Look first at W78, a broad tryptophan ring standing on a strand of the target. A second tryptophan, W53, sits on a strand nearby, with L55, V57, F80 and I103 adding to a largely greasy surface. Charge appears at D51 and E75, and the stretch N25, Q26 and A27 offers polar side chains and backbone. The target is a cupin 2 conserved barrel domain protein from Thermovirga, and cupins are named for their small barrel of strands.

Everything here was computed, structures and outcomes alike: a shift in binding was predicted, never measured.

The target's sequence: MKKGNFYLMPEGEKGQEIIEKLLENQAMWIERITSFGSKTPEGVWYDQDTDEWVLLVKGRAQLEFEDGFLLDLNEGDWVFIPAGERHRVTYTSFDPSCLWLAIHMKKPGERP

The partner was a minibinder of 79 residues, which met this surface with a loop near its start and then two helices.

The starting binder's sequence: NDFFDHLNRDEFLVFLPAVAAQLFIDYGNPELAERMLREVEEDAPELESAEARRIFGSIARDLRAQLRALRRRKAAEAQ

A model of the two together, with the target as the first chain:
Amino acid sequence: MKKGNFYLMPEGEKGQEIIEKLLENQAMWIERITSFGSKTPEGVWYDQDTDEWVLLVKGRAQLEFEDGFLLDLNEGDWVFIPAGERHRVTYTSFDPSCLWLAIHMKKPGERP
Amino acid sequence: NDFFDHLNRDEFLVFLPAVAAQLFIDYGNPELAERMLREVEEDAPELESAEARRIFGSIARDLRAQLRALRRRKAAEAQ
């Protein structure tokens, strides 16, 4: 048995981001992400081999996609980011800091 | 559980709000739990697999019961 409290956020300094893998099985892994006003450095893009579903549990944030599309996120908003879709974080709030739940799908699946 | 090791994309998109709903119930946030649970309740019946519809339907009913219990507890605490 494994137990934790998702809402007991780690401490961090302004500009930091802390990523913690909470759970993993054959199909997925789940991360808690805490962002303390951090953003993706200019010119840097995330490009992942997995589909990602991410929920903003606390705070406010903005994502940018490669075509220049900006997506604002408020508490309770989620976004699905297909594998290979480049994106970056342009803004995360610091007061309050952001709490994210991210779920990565290892293989968009078919049943056996 | 074999089913949850091999979800397809549509099933993931129902499973993920269900996880979020449970999280918000555990935290004591009924409004966010309601938002997530409504997505599960709306989308689960549209899944192609009868097994998936049955499993997520059962999960939705359980989450709804938990959310109702949470709301009753918060109402009593406000007295």

In the starting model, the binder's loop residue D5 hydrogen-bonded to the target's N25. On helix 1, R9 formed a salt bridge with the target's D51, L16 lay against W53 and I103, F24 covered L55 and V57, and Y27 touched Y7. On helix 2, L32 sat by E75 and G76, while M36 and E39 both met W78. Each step below was made on the working design, meaning the best-ranked design up to that point.

The first step was M36F, on helix 2, and this mutation ranked far higher than the starting design. The old methionine had rested on the target's W78. The new phenylalanine kept that contact and added L55. Elsewhere, the binder's D5 gained a backbone-to-backbone hydrogen bond with the target's A27. A likely reason is that a flat aromatic ring suits a tryptophan and a leucine better than a thin, flexible chain does. M36F went into the working design.

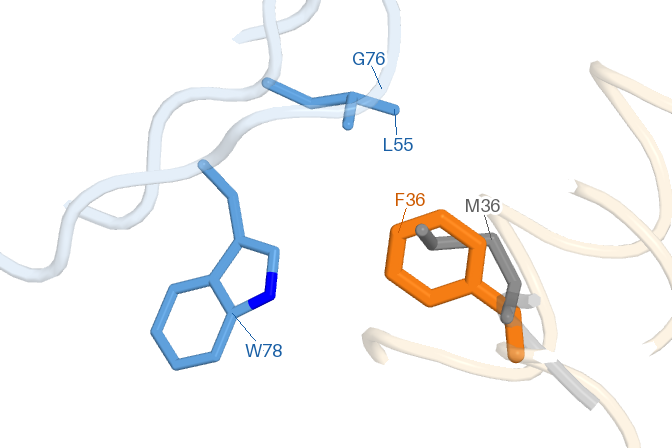
Close-up of M36F with the target's L55, G76 and W78; the old side chain is gray, the new one orange and the target's residues blue. Each close-up shows one of several predicted models, with close polar atoms joined by dashes; the text goes by what most predictions agree on, which may be fewer bonds.

The next step stayed at that position with F36Y, and the mutation ranked lower, by a plain margin but not a huge one. Tyrosine still covered the target's L55 and W78, and its side chain gained a hydrogen bond to the backbone of G76. On contacts alone that looks like a gain. Perhaps the added hydroxyl paid a price for sitting among greasy neighbors, one that the new bond didn't repay. The working design kept F36.

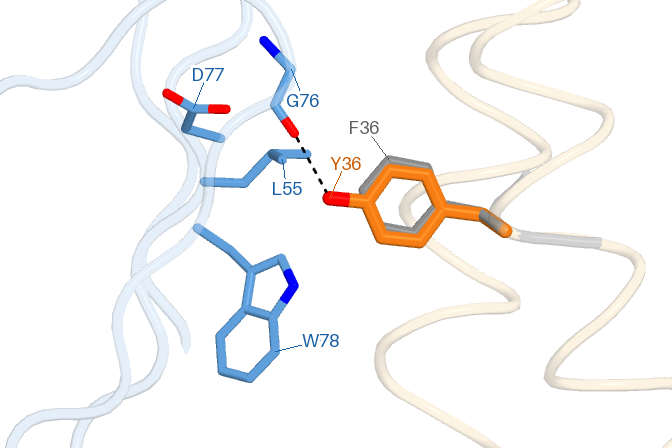
Close-up of F36Y with the target's L55, G76, W78 and D77.

Then came Y27F, toward the end of helix 1, and the modelled interface deteriorated badly. Y27 had touched the target's Y7 and K58. Phenylalanine held on to Y7, and the backbone at 27 picked up a hydrogen bond to Y7, but the contact with K58 was gone. The mutation removed only a hydroxyl, so the inference is that this spot, close to charged target residues, favors a side chain with a polar end. Y27 stayed.

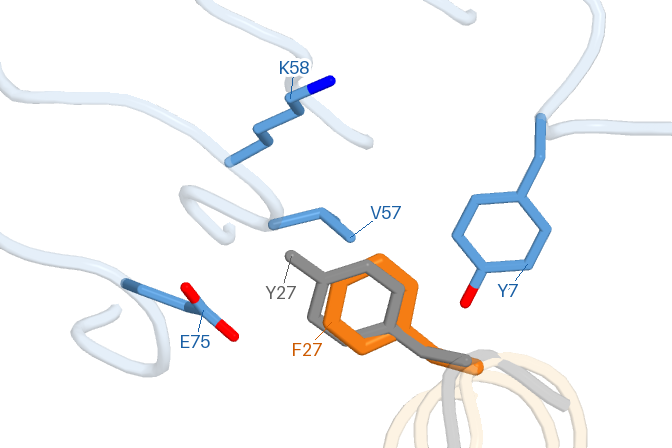
Close-up of Y27F with the target's Y7, V57, K58 and E75.

The following step paired E11W/V19W, both on helix 1, and it was predicted to diminish binding by a large margin. Before the change, E11 had no lasting contact with the target, and V19 only grazed L101. With both tryptophans in place the model no longer gave a trustworthy placement, so there are no new contacts to interpret. Two large side chains may simply have been too bulky, but the pair can't tell us which one mattered. Neither was kept.

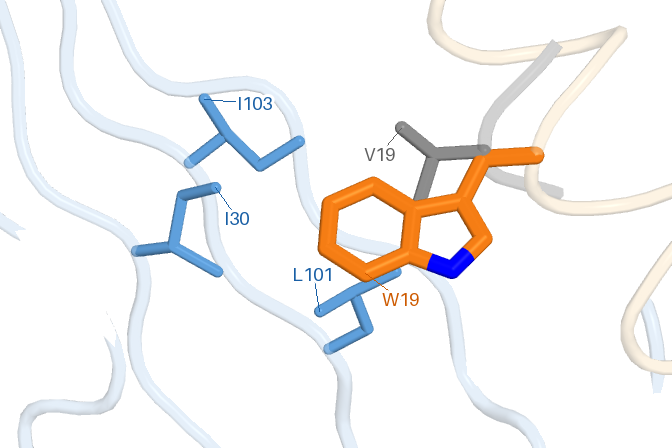
Close-up of V19W, one of the two mutations in this step, with the target's I30, L101 and I103.

F24W, also on helix 1, ranked far lower than the working design. F24 had covered the target's L55, V57 and G76. The tryptophan kept V57 and G76 but lost L55. The disturbance spread to helix 2, where the binder's F36 also let go of L55 and L32 let go of G76. New contacts did form, from A20 to W53 and from L23 to Y7, without rescuing the ranking. The larger ring probably didn't fit where the smaller one had. The working design went on with F24.

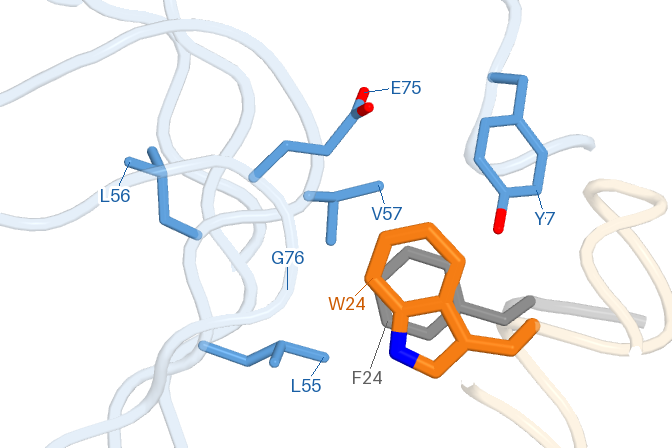
Close-up of F24W with the target's Y7, L55, L56, V57, E75 and G76.

In the loop before helix 1, F4E was predicted to diminish binding strongly. F4 had reached the target through its backbone, with a hydrogen bond to N25. In the variant that bond was missing, and so was the backbone pairing between the binder's D5 and the target's A27. The glutamate's side chain lay against M28 instead. A charged group beside a greasy methionine is a poor match, which may be part of the story. F4 was retained.

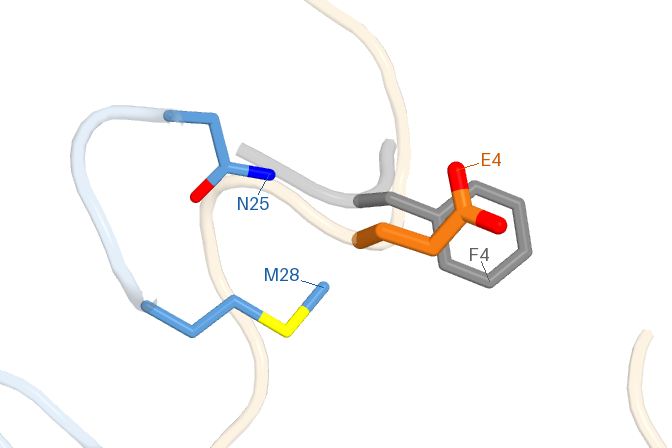
Close-up of F4E with the target's N25 and M28.

One residue along, the step was D5T/H6D, and the modelled interface deteriorated by a wide margin. D5 had been busy: it hydrogen-bonded to the target's N25, lay against N25 and Q26, and paired backbone to backbone with A27. Threonine kept only the contact with N25. H6 had brushed Q26, A27 and R111, and its aspartate replacement brushed only A27. The loss of D5's charged, hydrogen-bonding group is a reasonable suspect, though the two mutations were never separated. Both original residues stayed.

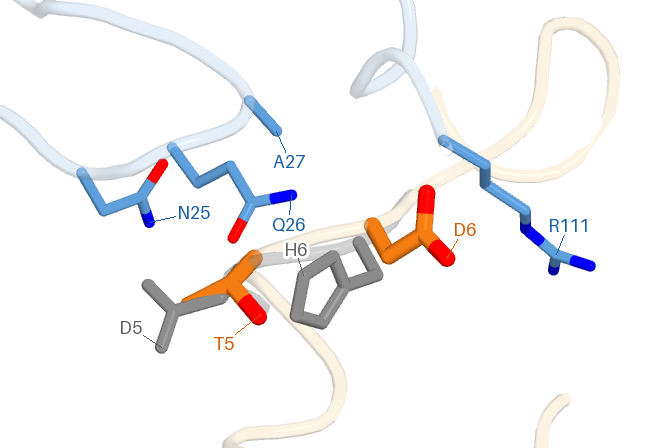
Close-up of D5T/H6D with the target's N25, Q26, A27 and R111.

L7V, at the next loop position, ranked far lower. This is a small change, one greasy side chain for a slightly shorter one, and L7 had made only light contact with the target's A27 and M28. Yet the variant's placement on the target could not be trusted. The contacts don't account for so large a drop. L7 remained in the working design.

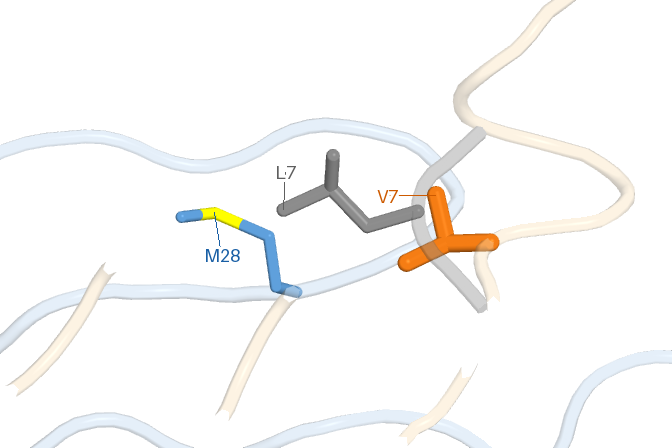
Close-up of L7V with the target's M28.

The next step returned to the loop with F4V, and binding was again predicted to diminish by a large margin. Valine is greasy, unlike the glutamate tried here earlier, but the same two features vanished: the backbone hydrogen bond from position 4 to the target's N25, and the one between D5 and A27. Valine itself only skimmed N25, A27 and M28. Since a charged and a greasy replacement shared this pattern, the size of the phenylalanine may help to hold the loop in place. F4 was kept once more.

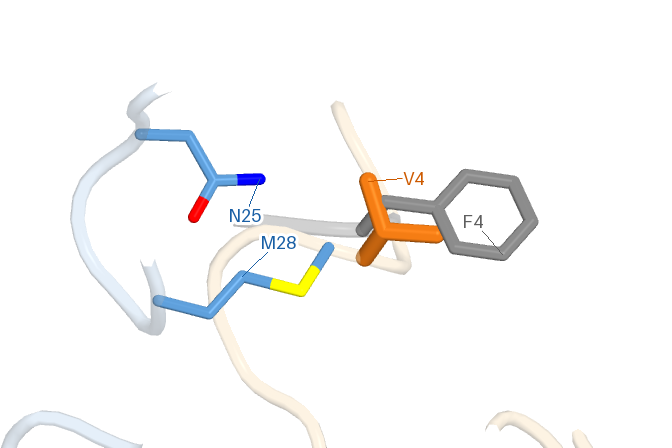
Close-up of F4V with the target's N25 and M28.

Y27K, back at the end of helix 1, ranked higher than the working design, a plain improvement. The tyrosine had touched the target's Y7 and K58. The lysine kept Y7, reached V57, and formed a salt bridge with E75. The binder's F24 and L32 also gained contact with E75, while F36 lost L55. Opposite charges attract, so a lysine facing a glutamate is the natural explanation, and it agrees with the earlier hint that this position needs a polar end. K27 joined F36 in the working design.

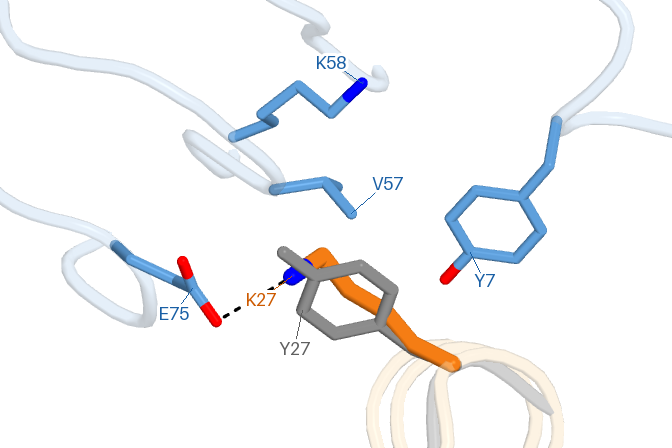
Close-up of Y27K with the target's Y7, V57, K58 and E75.

The step N8L/F24Y joined a loop position to one on helix 1, and it ranked far lower. N8 had only grazed the target's P108, whereas leucine settled against G109 and R111. At position 24, tyrosine gained side-chain hydrogen bonds to the backbone of V57 and G76 but gave up F24's contacts with L55 and E75. The binder's R9 even formed its salt bridge with D51. Losing greasy cover over L55 may have cost more than the new bonds returned, though the pairing leaves the blame unassigned. N8 and F24 were both restored.

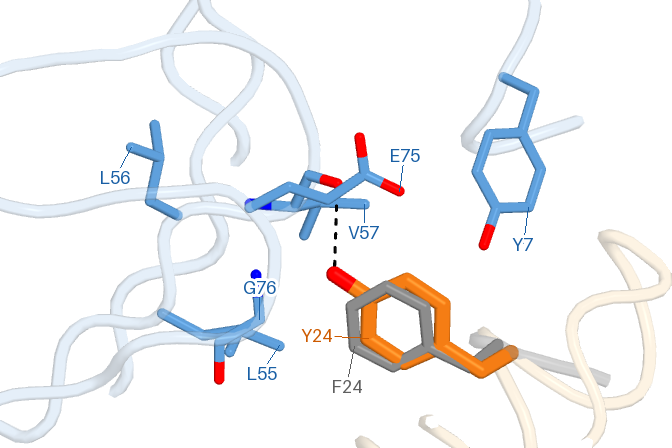
Close-up of F24Y, one of the two mutations in this step, with the target's Y7, L55, L56, V57, E75 and G76.

P17A, on helix 1, caused the modelled interface to deteriorate sharply. In the working design P17 had no lasting contact with the target, and neither did the alanine. The losses appeared elsewhere: F4's backbone hydrogen bond to N25, D5's backbone bond with A27, and F12's contact with A27. Contacts at position 17 don't explain why the loop shifted. P17 stayed where it was.

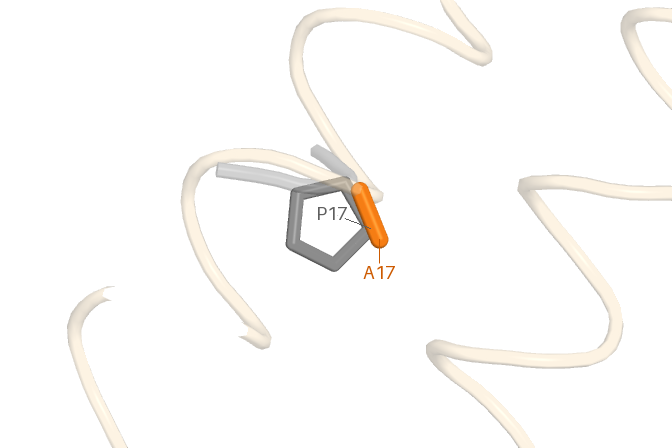
Close-up of P17A, where no target residue is close enough to be drawn.

On helix 2, F36V ranked far lower. F36 was resting on the target's W78 at this stage. With valine there, the model offered no placement reliable enough to read. Valine is much smaller and has no ring, so the likeliest loss is the broad aromatic cover over W78. The working design held on to F36.

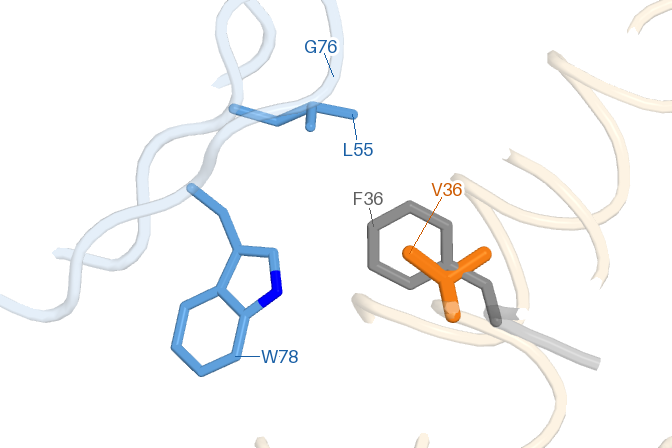
Close-up of F36V with the target's L55, G76 and W78.

L23W, on helix 1, was predicted to diminish binding by a large margin. The leucine had nestled against the target's F6 and L101, and its backbone made a hydrogen bond to Y7. The tryptophan variant had no dependable placement, so its contacts can't be compared. Tryptophan is far larger than leucine, and crowding is the simplest inference. L23 was left in place.

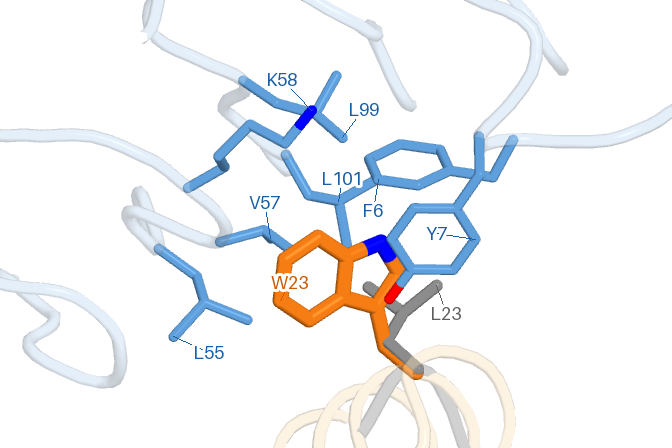
Close-up of L23W, with the variant laid onto the earlier design's pose, and the target's F6, Y7, L55, V57, K58, L99 and L101.

The step F15W/F36M changed one position on each helix, and it ranked far lower. At 15, tryptophan kept the target's M28 and added I30. At 36, methionine still touched W78. Two salt bridges even appeared, R9 with D51 and R35 with D77. Against that, the binder's D5 lost its contacts with N25 and Q26 and its backbone bond with A27. Swapping a ring for a thin chain at 36 fits the drop, but the change at 15 may have contributed too. Neither mutation was carried forward.

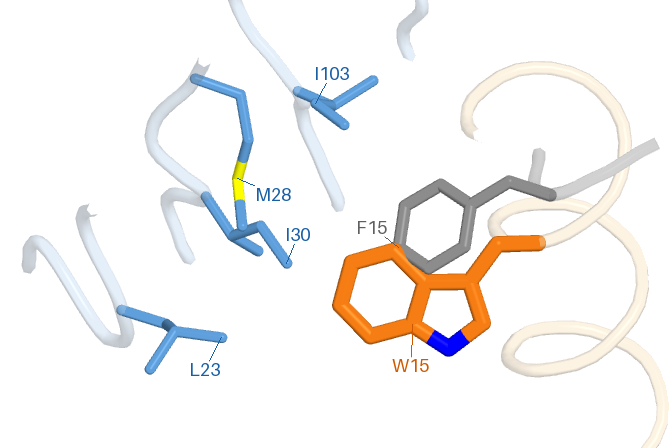
Close-up of F15W, one of the two mutations in this step, with the target's L23, M28, I30 and I103.

With L16W/L23Y, two leucines on helix 1 became aromatic, and the modelled interface deteriorated badly. L16 had rested on the target's W53 and I103, and L23 on F6 and L101. The variant had no placement firm enough to describe. Both replacements are bulkier, so crowding is again plausible, but the step doesn't show at which position. Both leucines remained.

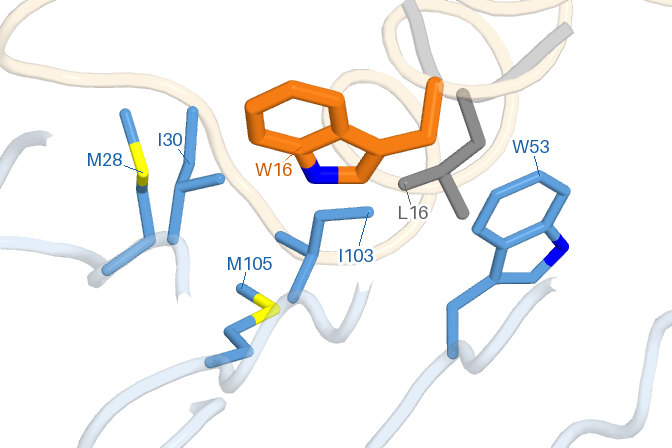
Close-up of L16W, one of the two mutations in this step, with the target's M28, I30, W53, I103 and M105.

F24M, on helix 1, ranked far lower as well. The phenylalanine had covered the target's L55, V57, E75 and G76, and the methionine kept only V57. The binder's F36 regained L55 and L23 gained Y7, which was not enough. Methionine is greasy but lacks a ring, and here it covered much less of the surface. F24 was kept.

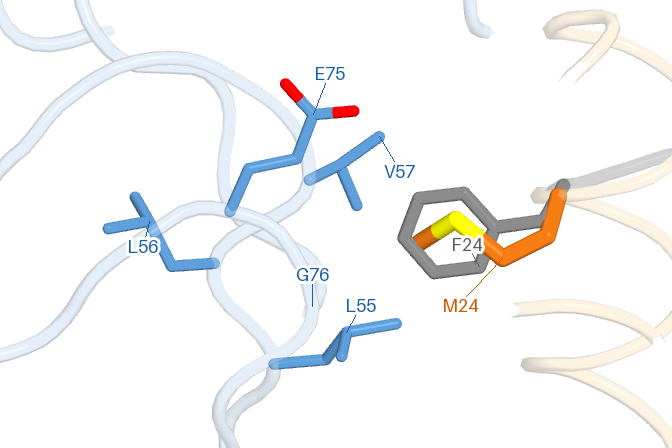
Close-up of F24M with the target's L55, L56, V57, E75 and G76.

A20L/L32M put one mutation on each helix, and binding was predicted to diminish by a large margin. A20 had merely grazed the target's W53 and L55, while L32 lay against E75 and G76. No reliable placement came back for the variant. Extra bulk at 20 could be the trouble, but L32M came with it, so that remains a guess. A20 and L32 both stayed.

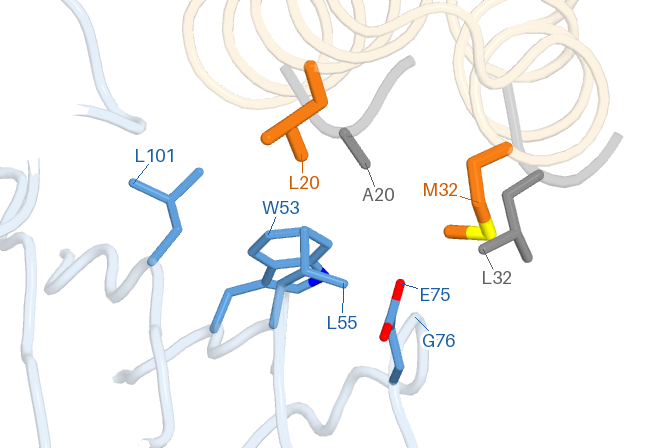
Close-up of A20L/L32M with the target's W53, L55, E75, G76 and L101.

The step L13F/L16A, both on helix 1, was predicted to boost binding, again by a plain margin. L13 had lacked a lasting contact, and the new phenylalanine lay against the target's W53 and F80. The alanine at 16 kept W53 but gave up I103. Around them, L7 met M28, R9 formed its salt bridge with D51, and F12 moved from A27 and M28 to W53. D5 lost its hydrogen bond to N25. An added ring among aromatic neighbors, with less bulk at 16, is a reasonable explanation, but the two mutations were only seen together. Both entered the working design.

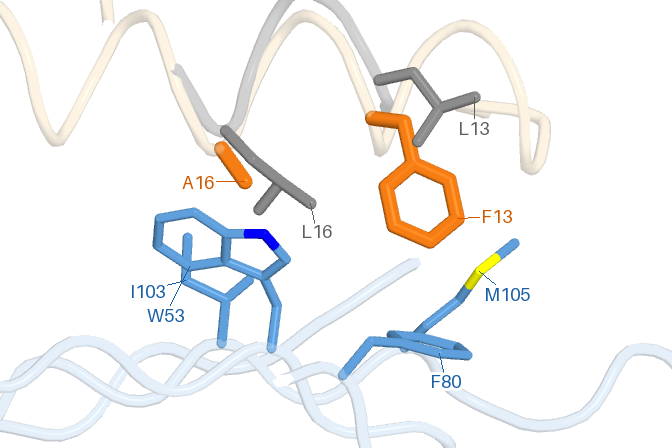
Close-up of L13F/L16A with the target's W53, F80, I103 and M105.

That was the last step, and this design finished as the overall best, ranked far above the start. It carries M36F, Y27K, L13F and L16A.

The final binder's sequence: NDFFDHLNRDEFFVFAPAVAAQLFIDKGNPELAERFLREVEEDAPELESAEARRIFGSIARDLRAQLRALRRRKAAEAQ

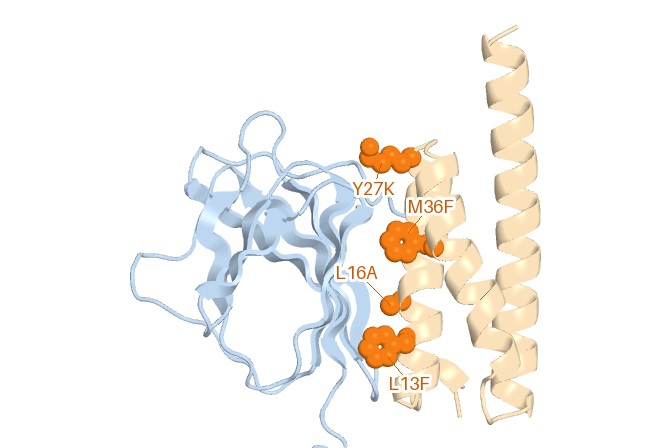
The whole final complex, with the target pale blue, the binder pale orange, and the side chains that differ from the start as orange spheres.

So what does this target want from a binder? The predictions favor aromatic rings where the binder meets the greasy strands. Position 36, over W78, W53 and L55, did best with phenylalanine: methionine ranked far lower in the starting design, valine also far lower, and tyrosine more modestly so. Position 24, over L55 and V57, also favored phenylalanine. Tryptophan and methionine each fell far behind on their own, tyrosine did so in a pair, and all three lost L55.

Position 27 called for something different, a side chain with a polar end. Lysine, bridging to E75, ranked above tyrosine, and tyrosine ranked far above phenylalanine.

Positions 13 and 16 are best treated as a unit, phenylalanine with alanine, since neither was tested alone. At 23, beside F6 and L101, leucine was favored: tryptophan ranked far lower alone, and tyrosine did so only alongside another mutation.

The loop deserves caution. F4 and L7 each lost heavily when replaced, even though F4's listed contact ran through its backbone. D5 appears valuable for its bonds around N25, Q26 and A27, but it was only changed together with H6. P17 also seems worth keeping, for reasons the contacts don't reveal. R9, facing D51, was never varied, so its salt bridge is sensible chemistry but untested here.

As for what to avoid, the predictions warn against extra bulk on helix 1 where the fit is already close, most clearly tryptophan at 23 and 24. They also warn against counting hydrogen bonds as if each were a gain. F36Y added one and still ranked lower. On this surface, a well-fitted greasy ring was predicted to be worth more than an extra polar contact, except where a charged partner such as E75 was waiting.